Nanobody variants against a BrnT family toxin

The target was a bacterial toxin of the BrnT family. The site consisted of several strands and their adjoining loops, with aromatic side chains bordered by charged ones.

Target sequence: MGETDDLEWDDTKDAANRENRGLPFPLAAALFDGRPRVDAVSLKSPPDEPRFETMAVFEGRVLFCVWTWNGERRRIISLRMAHRSERRAYEKAIGGGGAARQDN

Starting nanobody (VHH) sequence: QLQLVESGGGLVQPGGSLRLSCEASGSISSISFMAWYRQAPGKQRELVAWINSEGEAIYADSVKGRFTISRDNAKNTVYLQMNSLRPEDTAIYYCAARQRGGGPRDLHWGKGTPVTVSS

Folding the sequences together gives this model.
């Protein structure tokens, strides 16, 4: 189990995410540093485990993070680039005035 | 032993409002967050709103802008103000809480309060 003061994660999942997506789980800290973000209850929350989804821009890309509270830390469950529909929802929620660029 | 008691449910017309209350008692000094869940007939229980001890709140998208969770620390009570109610909001509403140091699935549950939105 990897951790910082504010985050924690499964080391095996982090290693896989680094290899497969190029996104280390510790990078999720940037989504919670005060930058504009959108938080929501995850639709895939188990009935007895509250899970949350956070989107924010990191280095020009909208990232999508699923996490849960474990004690006082956010436990990172997954971290990926937002899909096109999720990016559009983020931009609408933040009130973006510019046209969204398609990334297909 | 932590206990949670909900109240405020009932029958209301579409477009109406209700305020649910959940009073915590027992081992309350260790509560790290509280939440409202709901379960409609034939469906799985779903998280509706969450609030921590500092008052930060997160909502399901289906209720954003209509429901507000709030907390009165002096009364050890959490509220769910439900406005612009719709028939699809009909469910049993459950209060849940997690104590500090608990794992992600270590929730304590109330008995639930039924809400019916119908003309």
């Amino acid at each position: 189990m990897g951790e910082t003061d504010d985050l924690e994660w499964d080391d095996t999942k982090d290693a896989a995410n680094r290899e497969n997506r190029g996104l280390p789980f510790p990078l999720a800290a940037a989504l919670f540093d005060g930058r504009p973000r959108v938080d929501a209850v995850s639709l895939k929350s188990p009935p007895d485990e509250p899970r949350f989804e956070t989107m924010a821009v990191f280095e020009g890309r909208v990232l999508f993070c699923v996490w849960t509270w474990n004690g006082e830390r956010r436990r990172i469950i997954s971290l990926r680039m937002a899909h096109r529909s999720e990016r559009r929802a983020y931009e609408k929620a933040i009130g973006g005035g510019g046209a969204a660029r398609q990334d297909n | 032993q932590l206990q949670l008691v909900e109240s405020g449910g009932g029958l209301v017309q579409p477009g109406g409002s209700l305020r649910l209350s959940c009073e915590a008692s027992g081992s309350i000094s260790s509560i790290s967050f509280m939440a409202w869940y709901r379960q409609a007939p034939g469906k799985q229980r779903e998280l509706v709103a969450w609030i921590n001890s500092e008052g930060e709140a997160i909502y399901a998208d289906s209720v954003k802008g209509r429901f507000t969770i709030s907390r009165d620390n002096a009364k050890n009570t959490v509220y769910l103000q439900m406005n612009s109610l719709r028939p699809e909001d009909t469910a049993i509403y459950y209060c849940a809480a997690r104590q500090r140091g608990g794992g992600p699935r270590d929730l304590h549950w109330g008995k639930g309060t039924p809400v019916t939105v119908s003309s």

Residues were numbered sequentially along each chain, not by an antibody scheme. In the starting complex, binder F33, L47, W50 and I58 covered the patch around target P50, F52 and W69, while CDR3 reached the loops carrying target D48, E49 and G71. All structures and changes in binding were predicted by a model, and none was measured in the lab. Each mutant was compared with the parent sequence, the best design up to that point.

Mutant 1. The binder's CDR3 took two changes, R to Q at position 98 and Q to L at position 99. R98 had rested on target W69 and hydrogen-bonded to the backbone of target W69 and G71, while Q99 had made no lasting contact. This mutant was a far better predicted binder and became the parent sequence. Q98 kept the backbone bonds, and L99 stayed out of steady contact. Binder S32 now hydrogen-bonded to target W69 and the G71 backbone, although binder Y59 lost its backbone bond to target V41, and binder R105 lost both its salt bridge to target E49 and its closeness to target R51. The shorter glutamine may have let CDR1 settle against the target, but neither change was tested alone.

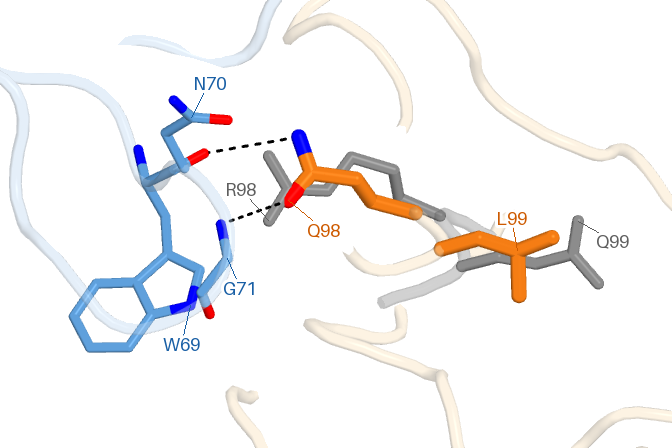
R to Q at position 98 and Q to L at position 99, with old side chains gray, new ones orange, and target W69, N70 and G71 blue. Here and below, any dashes link polar atoms that lie close in one sampled model; the text goes by what most predictions agree on, which may be fewer bonds.

Mutant 2. N to I at position 52 in CDR2 was paired with R to F at position 105 in CDR3. N52 had lain against target W69, and R105 against target E49. By the model, the mutant was far less likely to bind. It had no reliable pose from which to read contacts. Phenylalanine may have suited the acidic loop poorly, though the branched isoleucine could also have been responsible.

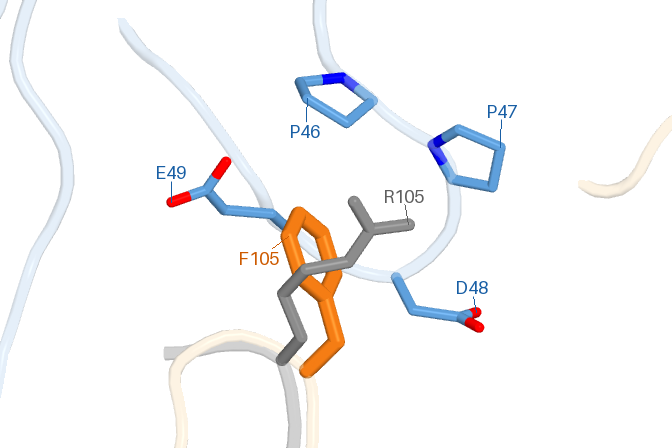
R to F at position 105, overlaid on the parent's pose beside target P46, P47, D48 and E49.

Mutant 3. The only change was I to L at position 58 in CDR2, where isoleucine had touched target D39, A40, F52 and W67. The result was a much poorer predicted binder, which the model could not place with confidence. Leucine matches isoleucine in size but branches one carbon farther from the backbone, so the fit against these strands probably depended on shape as well as hydrophobicity.

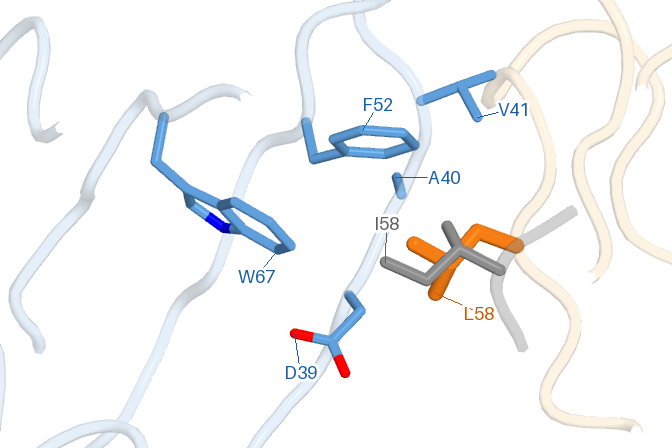
I to L at position 58, with target D39, A40, V41, F52 and W67.

Mutant 4. CDR3 received R to Y at position 100 and R to Y at position 105. R100 had formed a salt bridge with target E72, and R105 had leaned on target E49. Binding became far less likely, by the model, and the pose was uncertain. Removing positive charge opposite these glutamates was a plausible cause, with each position's share unknown.

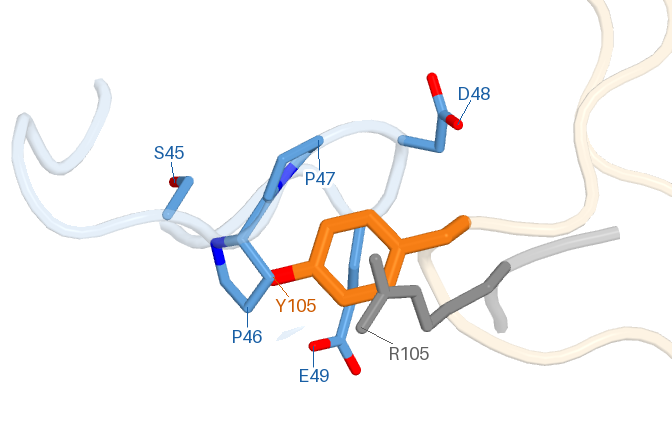
R to Y at position 105, superimposed on the parent's pose near target S45, P46, P47, D48 and E49.

Mutant 5. S to H at position 32 in CDR1 came with Q to T at position 98. Both old residues had hydrogen-bonded to target W69 and G71. This was a poorer predicted binder than the parent sequence. H32 only grazed target G71 and E72, and T98 held no steady contact. Binder I58 and Y59 gained contact with target V41, but binder F33 left target P50, binder N52 left target W69, and binder E56 lost its salt bridge to target R74. Histidine was perhaps too bulky, and threonine too short, to keep the hydrogen bonds.

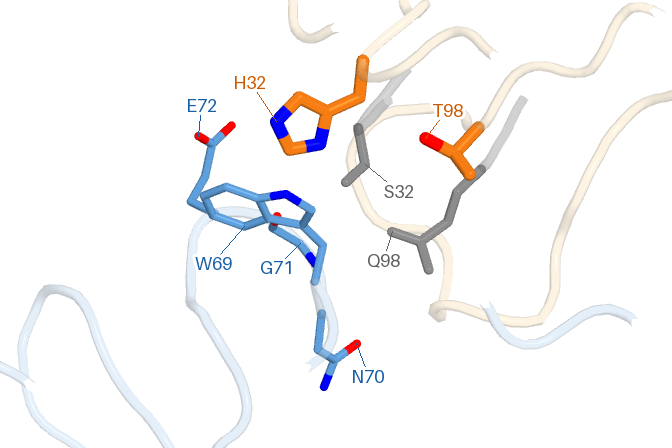
S to H at position 32 and Q to T at position 98, with target W69, N70, G71 and E72.

Mutant 6. Here S to H at position 32 was combined with W to F at position 50 in CDR2. S32 had bonded to target W69 and G71, while W50 had sat against target F52, W67 and W69. The model rated this mutant much less likely to bind and found no dependable placement. A smaller ring on the aromatic patch may have compounded the loss of the serine.

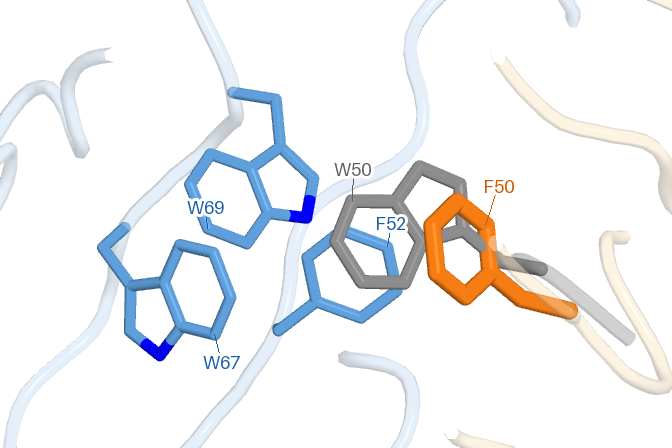
W to F at position 50, facing target F52, W67 and W69.

Mutant 7. The changes were W to M at position 50 and L to P at position 107 in CDR3. W50 had covered target F52, W67 and W69, and L107 had touched target D48. Together they gave a far poorer predicted binder, with no well-defined complex. Methionine lacks tryptophan's broad, flat face, and proline restricts the backbone, so either could have disturbed the fit.

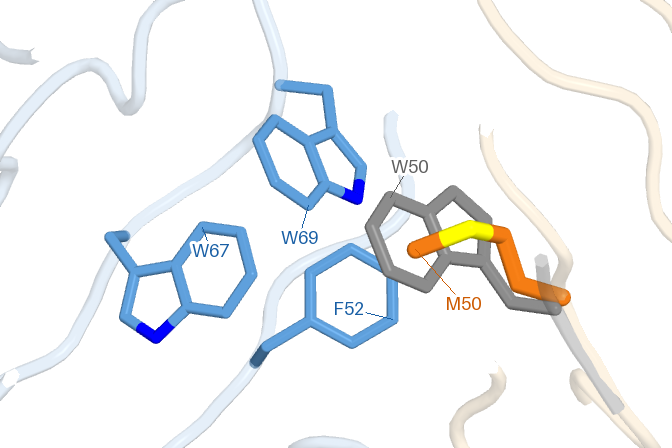
W to M at position 50, beside target F52, W67 and W69.

Mutant 8. W to I at position 50 was made alone, replacing the ring that had met target F52, W67 and W69. By the model, this mutant was less likely to bind. I50 reached target P50 and F52 but neither tryptophan. Among other shifts, binder S32 lost its hydrogen bonds and binder E54 came near the similarly charged target E72. The large indole ring seemed to help span the patch and keep the surrounding contacts aligned.

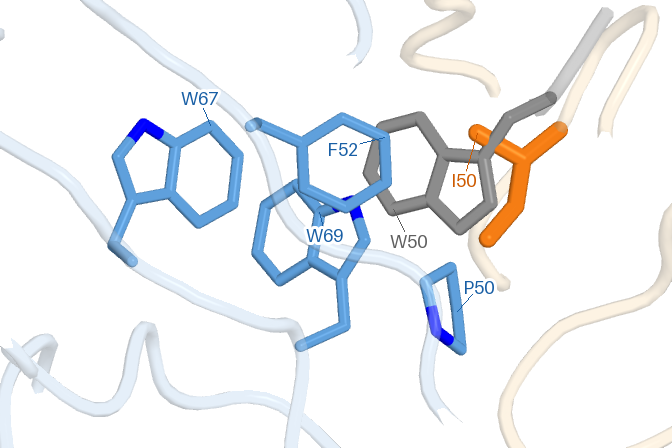
W to I at position 50, with target P50, F52, W67 and W69.

Mutant 9. S to R at position 32 accompanied I to L at position 58. The serine had hydrogen-bonded to target W69 and G71, and the isoleucine had fitted against target D39, A40, F52 and W67. The mutant was a much poorer predicted binder, and its pose was unresolved. L58 alone had already caused a large drop, so the effect of R32 could not be separated.

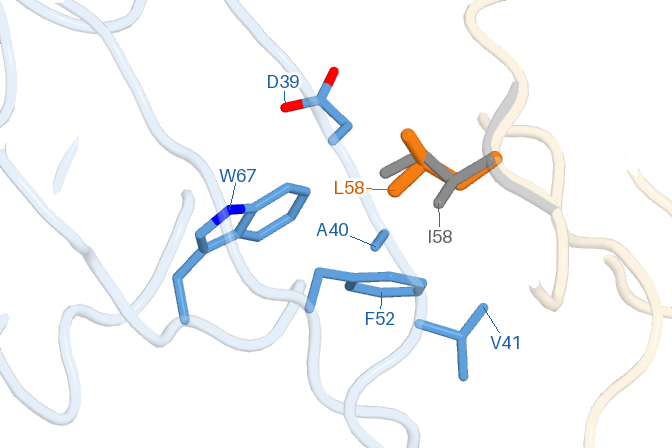
I to L at position 58, laid onto the parent's pose with target D39, A40, V41, F52 and W67.

Mutant 10. S to L at position 32 was joined to I to L at position 58. S32 had engaged target W69 and G71, and I58 the strand surface around target F52. Once more, binding was far less likely by the model, and no trustworthy contacts emerged. Leucine offers no hydroxyl to replace the serine's, but L58 could have explained the result by itself.

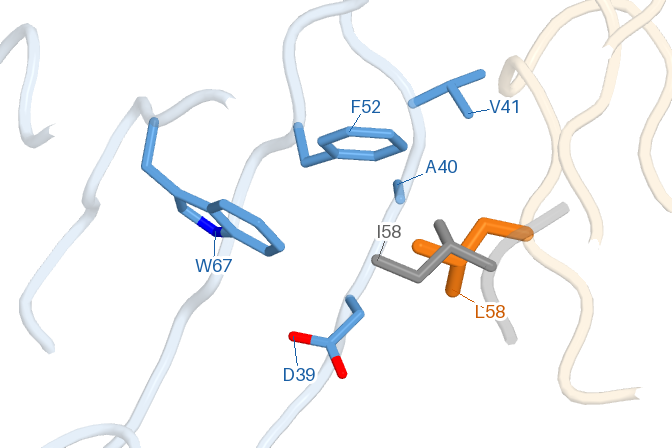
I to L at position 58, next to target D39, A40, V41, F52 and W67.

Mutant 11. This mutant carried I to L at position 58 and P to S at position 104 in CDR3. I58 had contacted target D39, A40, F52 and W67, and P104 had touched target E49. A far poorer predicted binder resulted, without a settled orientation. Serine might have loosened the loop, although the presence of L58 left that undecided.

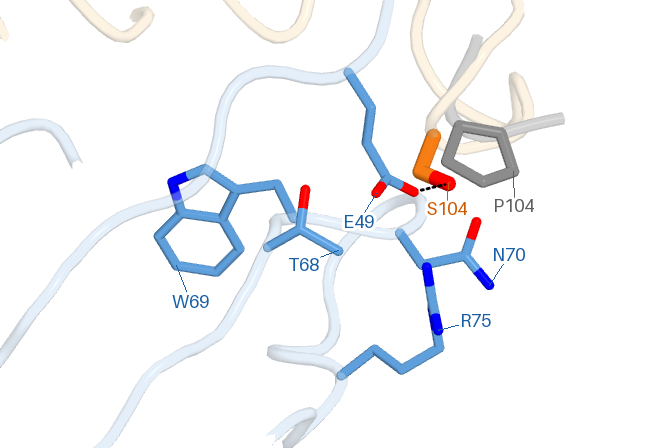
P to S at position 104, with target E49, T68, W69, N70 and R75.

Mutant 12. The single change was S to F at position 32, whose serine had nestled against target G71 and hydrogen-bonded to its backbone and to target W69. The model judged the mutant far less likely to bind and could not position it reliably. A bulky ring with no hydroxyl probably could neither fit this close to the target backbone nor bond to it.

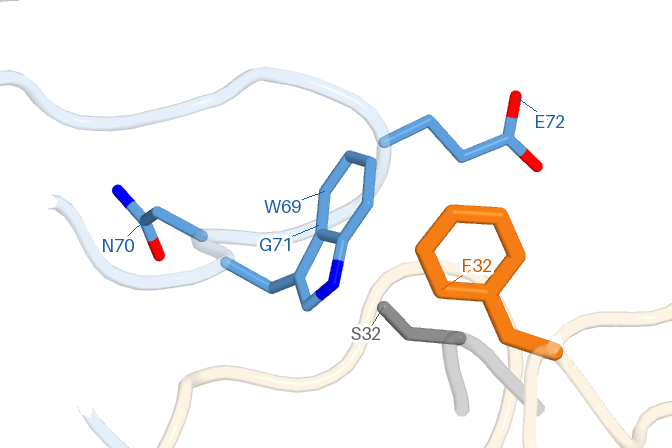
S to F at position 32, beside target W69, N70, G71 and E72.

Mutant 13. F to Y at position 33 added a hydroxyl to a CDR1 ring that had rested on target P50 and W69. This mutant was a better predicted binder and replaced the parent sequence. Y33 kept the same partners, while binder R105 regained its salt bridge to target E49 and again approached the positive target R51. Tyrosine presumably preserved the aromatic packing, but the ring's own contacts did not explain the gain.

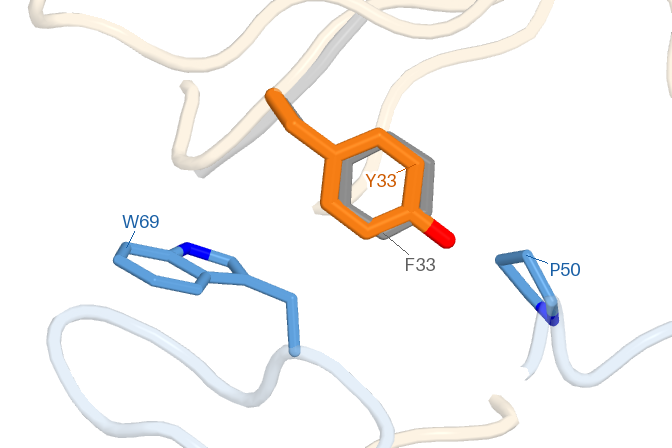
F to Y at position 33, with target P50 and W69.

Mutant 14. CDR2 received S to Y at position 53 and A to T at position 57. Neither old residue had touched the target consistently. The mutant was more likely to bind, by the model, and both changes entered the parent sequence. Y53 now lay against target W69 and E72, whereas T57 made no steady contact. The tyrosine may have extended the interface, though an indirect contribution from threonine was not excluded.

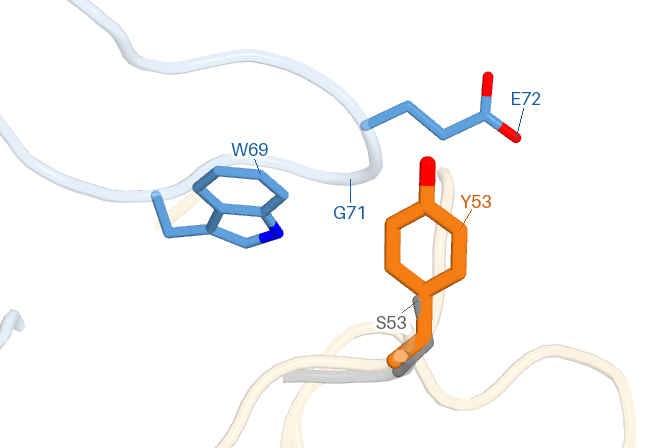
S to Y at position 53, with target W69, G71 and E72.

Mutant 15. W to F at position 50 was paired with R to H at position 100. W50 had spanned target F52, W67 and W69, and R100 had touched target G71 and formed a salt bridge with target E72. The pair made a poorer predicted binder. F50 no longer reached target W67, and H100 kept its neighbors without the salt bridge. Binder L47 picked up target P50, while binder P104 lost target N70. Both the smaller ring and the mostly neutral histidine were plausible causes.

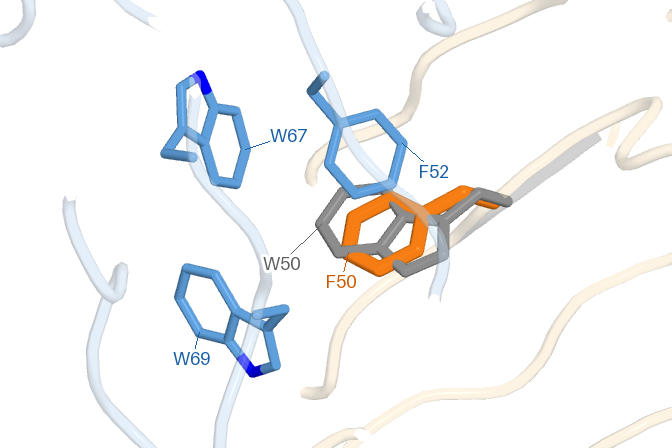
W to F at position 50, alongside target F52, W67 and W69.

Mutant 16. S to F at position 32 came with P to A at position 104. S32 had bonded to target W69 and G71, and P104 had rested on target N70. By the model, this mutant was much less likely to bind, and it lacked a credible pose. F32 alone had been similarly damaging in an earlier parent, so little could be inferred about the alanine.

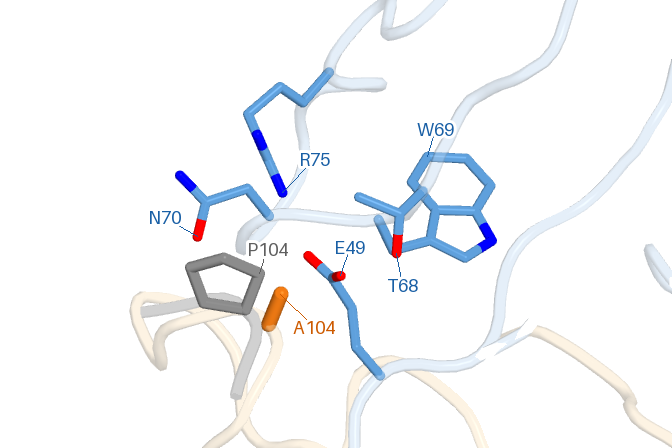
P to A at position 104, with target E49, T68, W69, N70 and R75.

Mutant 14 ranked highest overall and was a far better predicted binder than the start, with a confidently modelled interface. It differed from the start in carrying Y33, Y53, T57, Q98 and L99.

Final sequence: QLQLVESGGGLVQPGGSLRLSCEASGSISSISYMAWYRQAPGKQRELVAWINYEGETIYADSVKGRFTISRDNAKNTVYLQMNSLRPEDTAIYYCAAQLRGGGPRDLHWGKGTPVTVSS

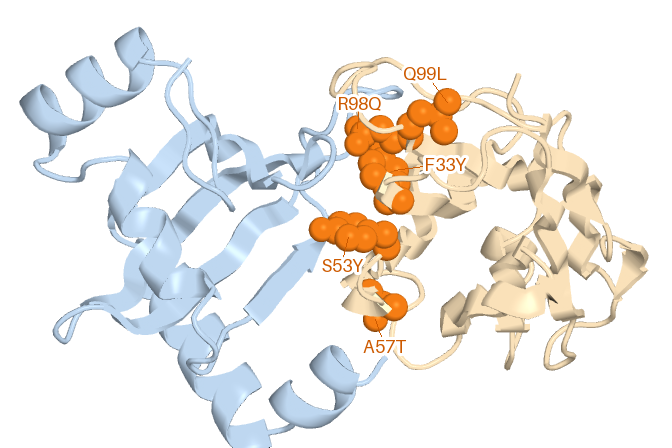
The whole final complex, with the target pale blue, the binder pale orange, and side chains that differ from the start as orange spheres.

The predictions favored a binder that covered target F52, W67 and W69 with closely fitting side chains: tryptophan at position 50 and isoleucine at 58, flanked by tyrosine at 33 and probably at 53. Beside target W69 and G71, they favored hydrogen bonds from a small serine at binder position 32 and a glutamine at 98. At the rim, the best design paired opposite charges, with binder R100 at target E72, binder R105 at target D48 and E49, and binder E56 at target R37 and R74, though none of these was tested alone. The changes most clearly disfavored were a bulky residue at binder position 32, a smaller one at 50 and leucine at 58. On weaker evidence, the predictions also argued against removing the arginines that faced the target's acidic loops.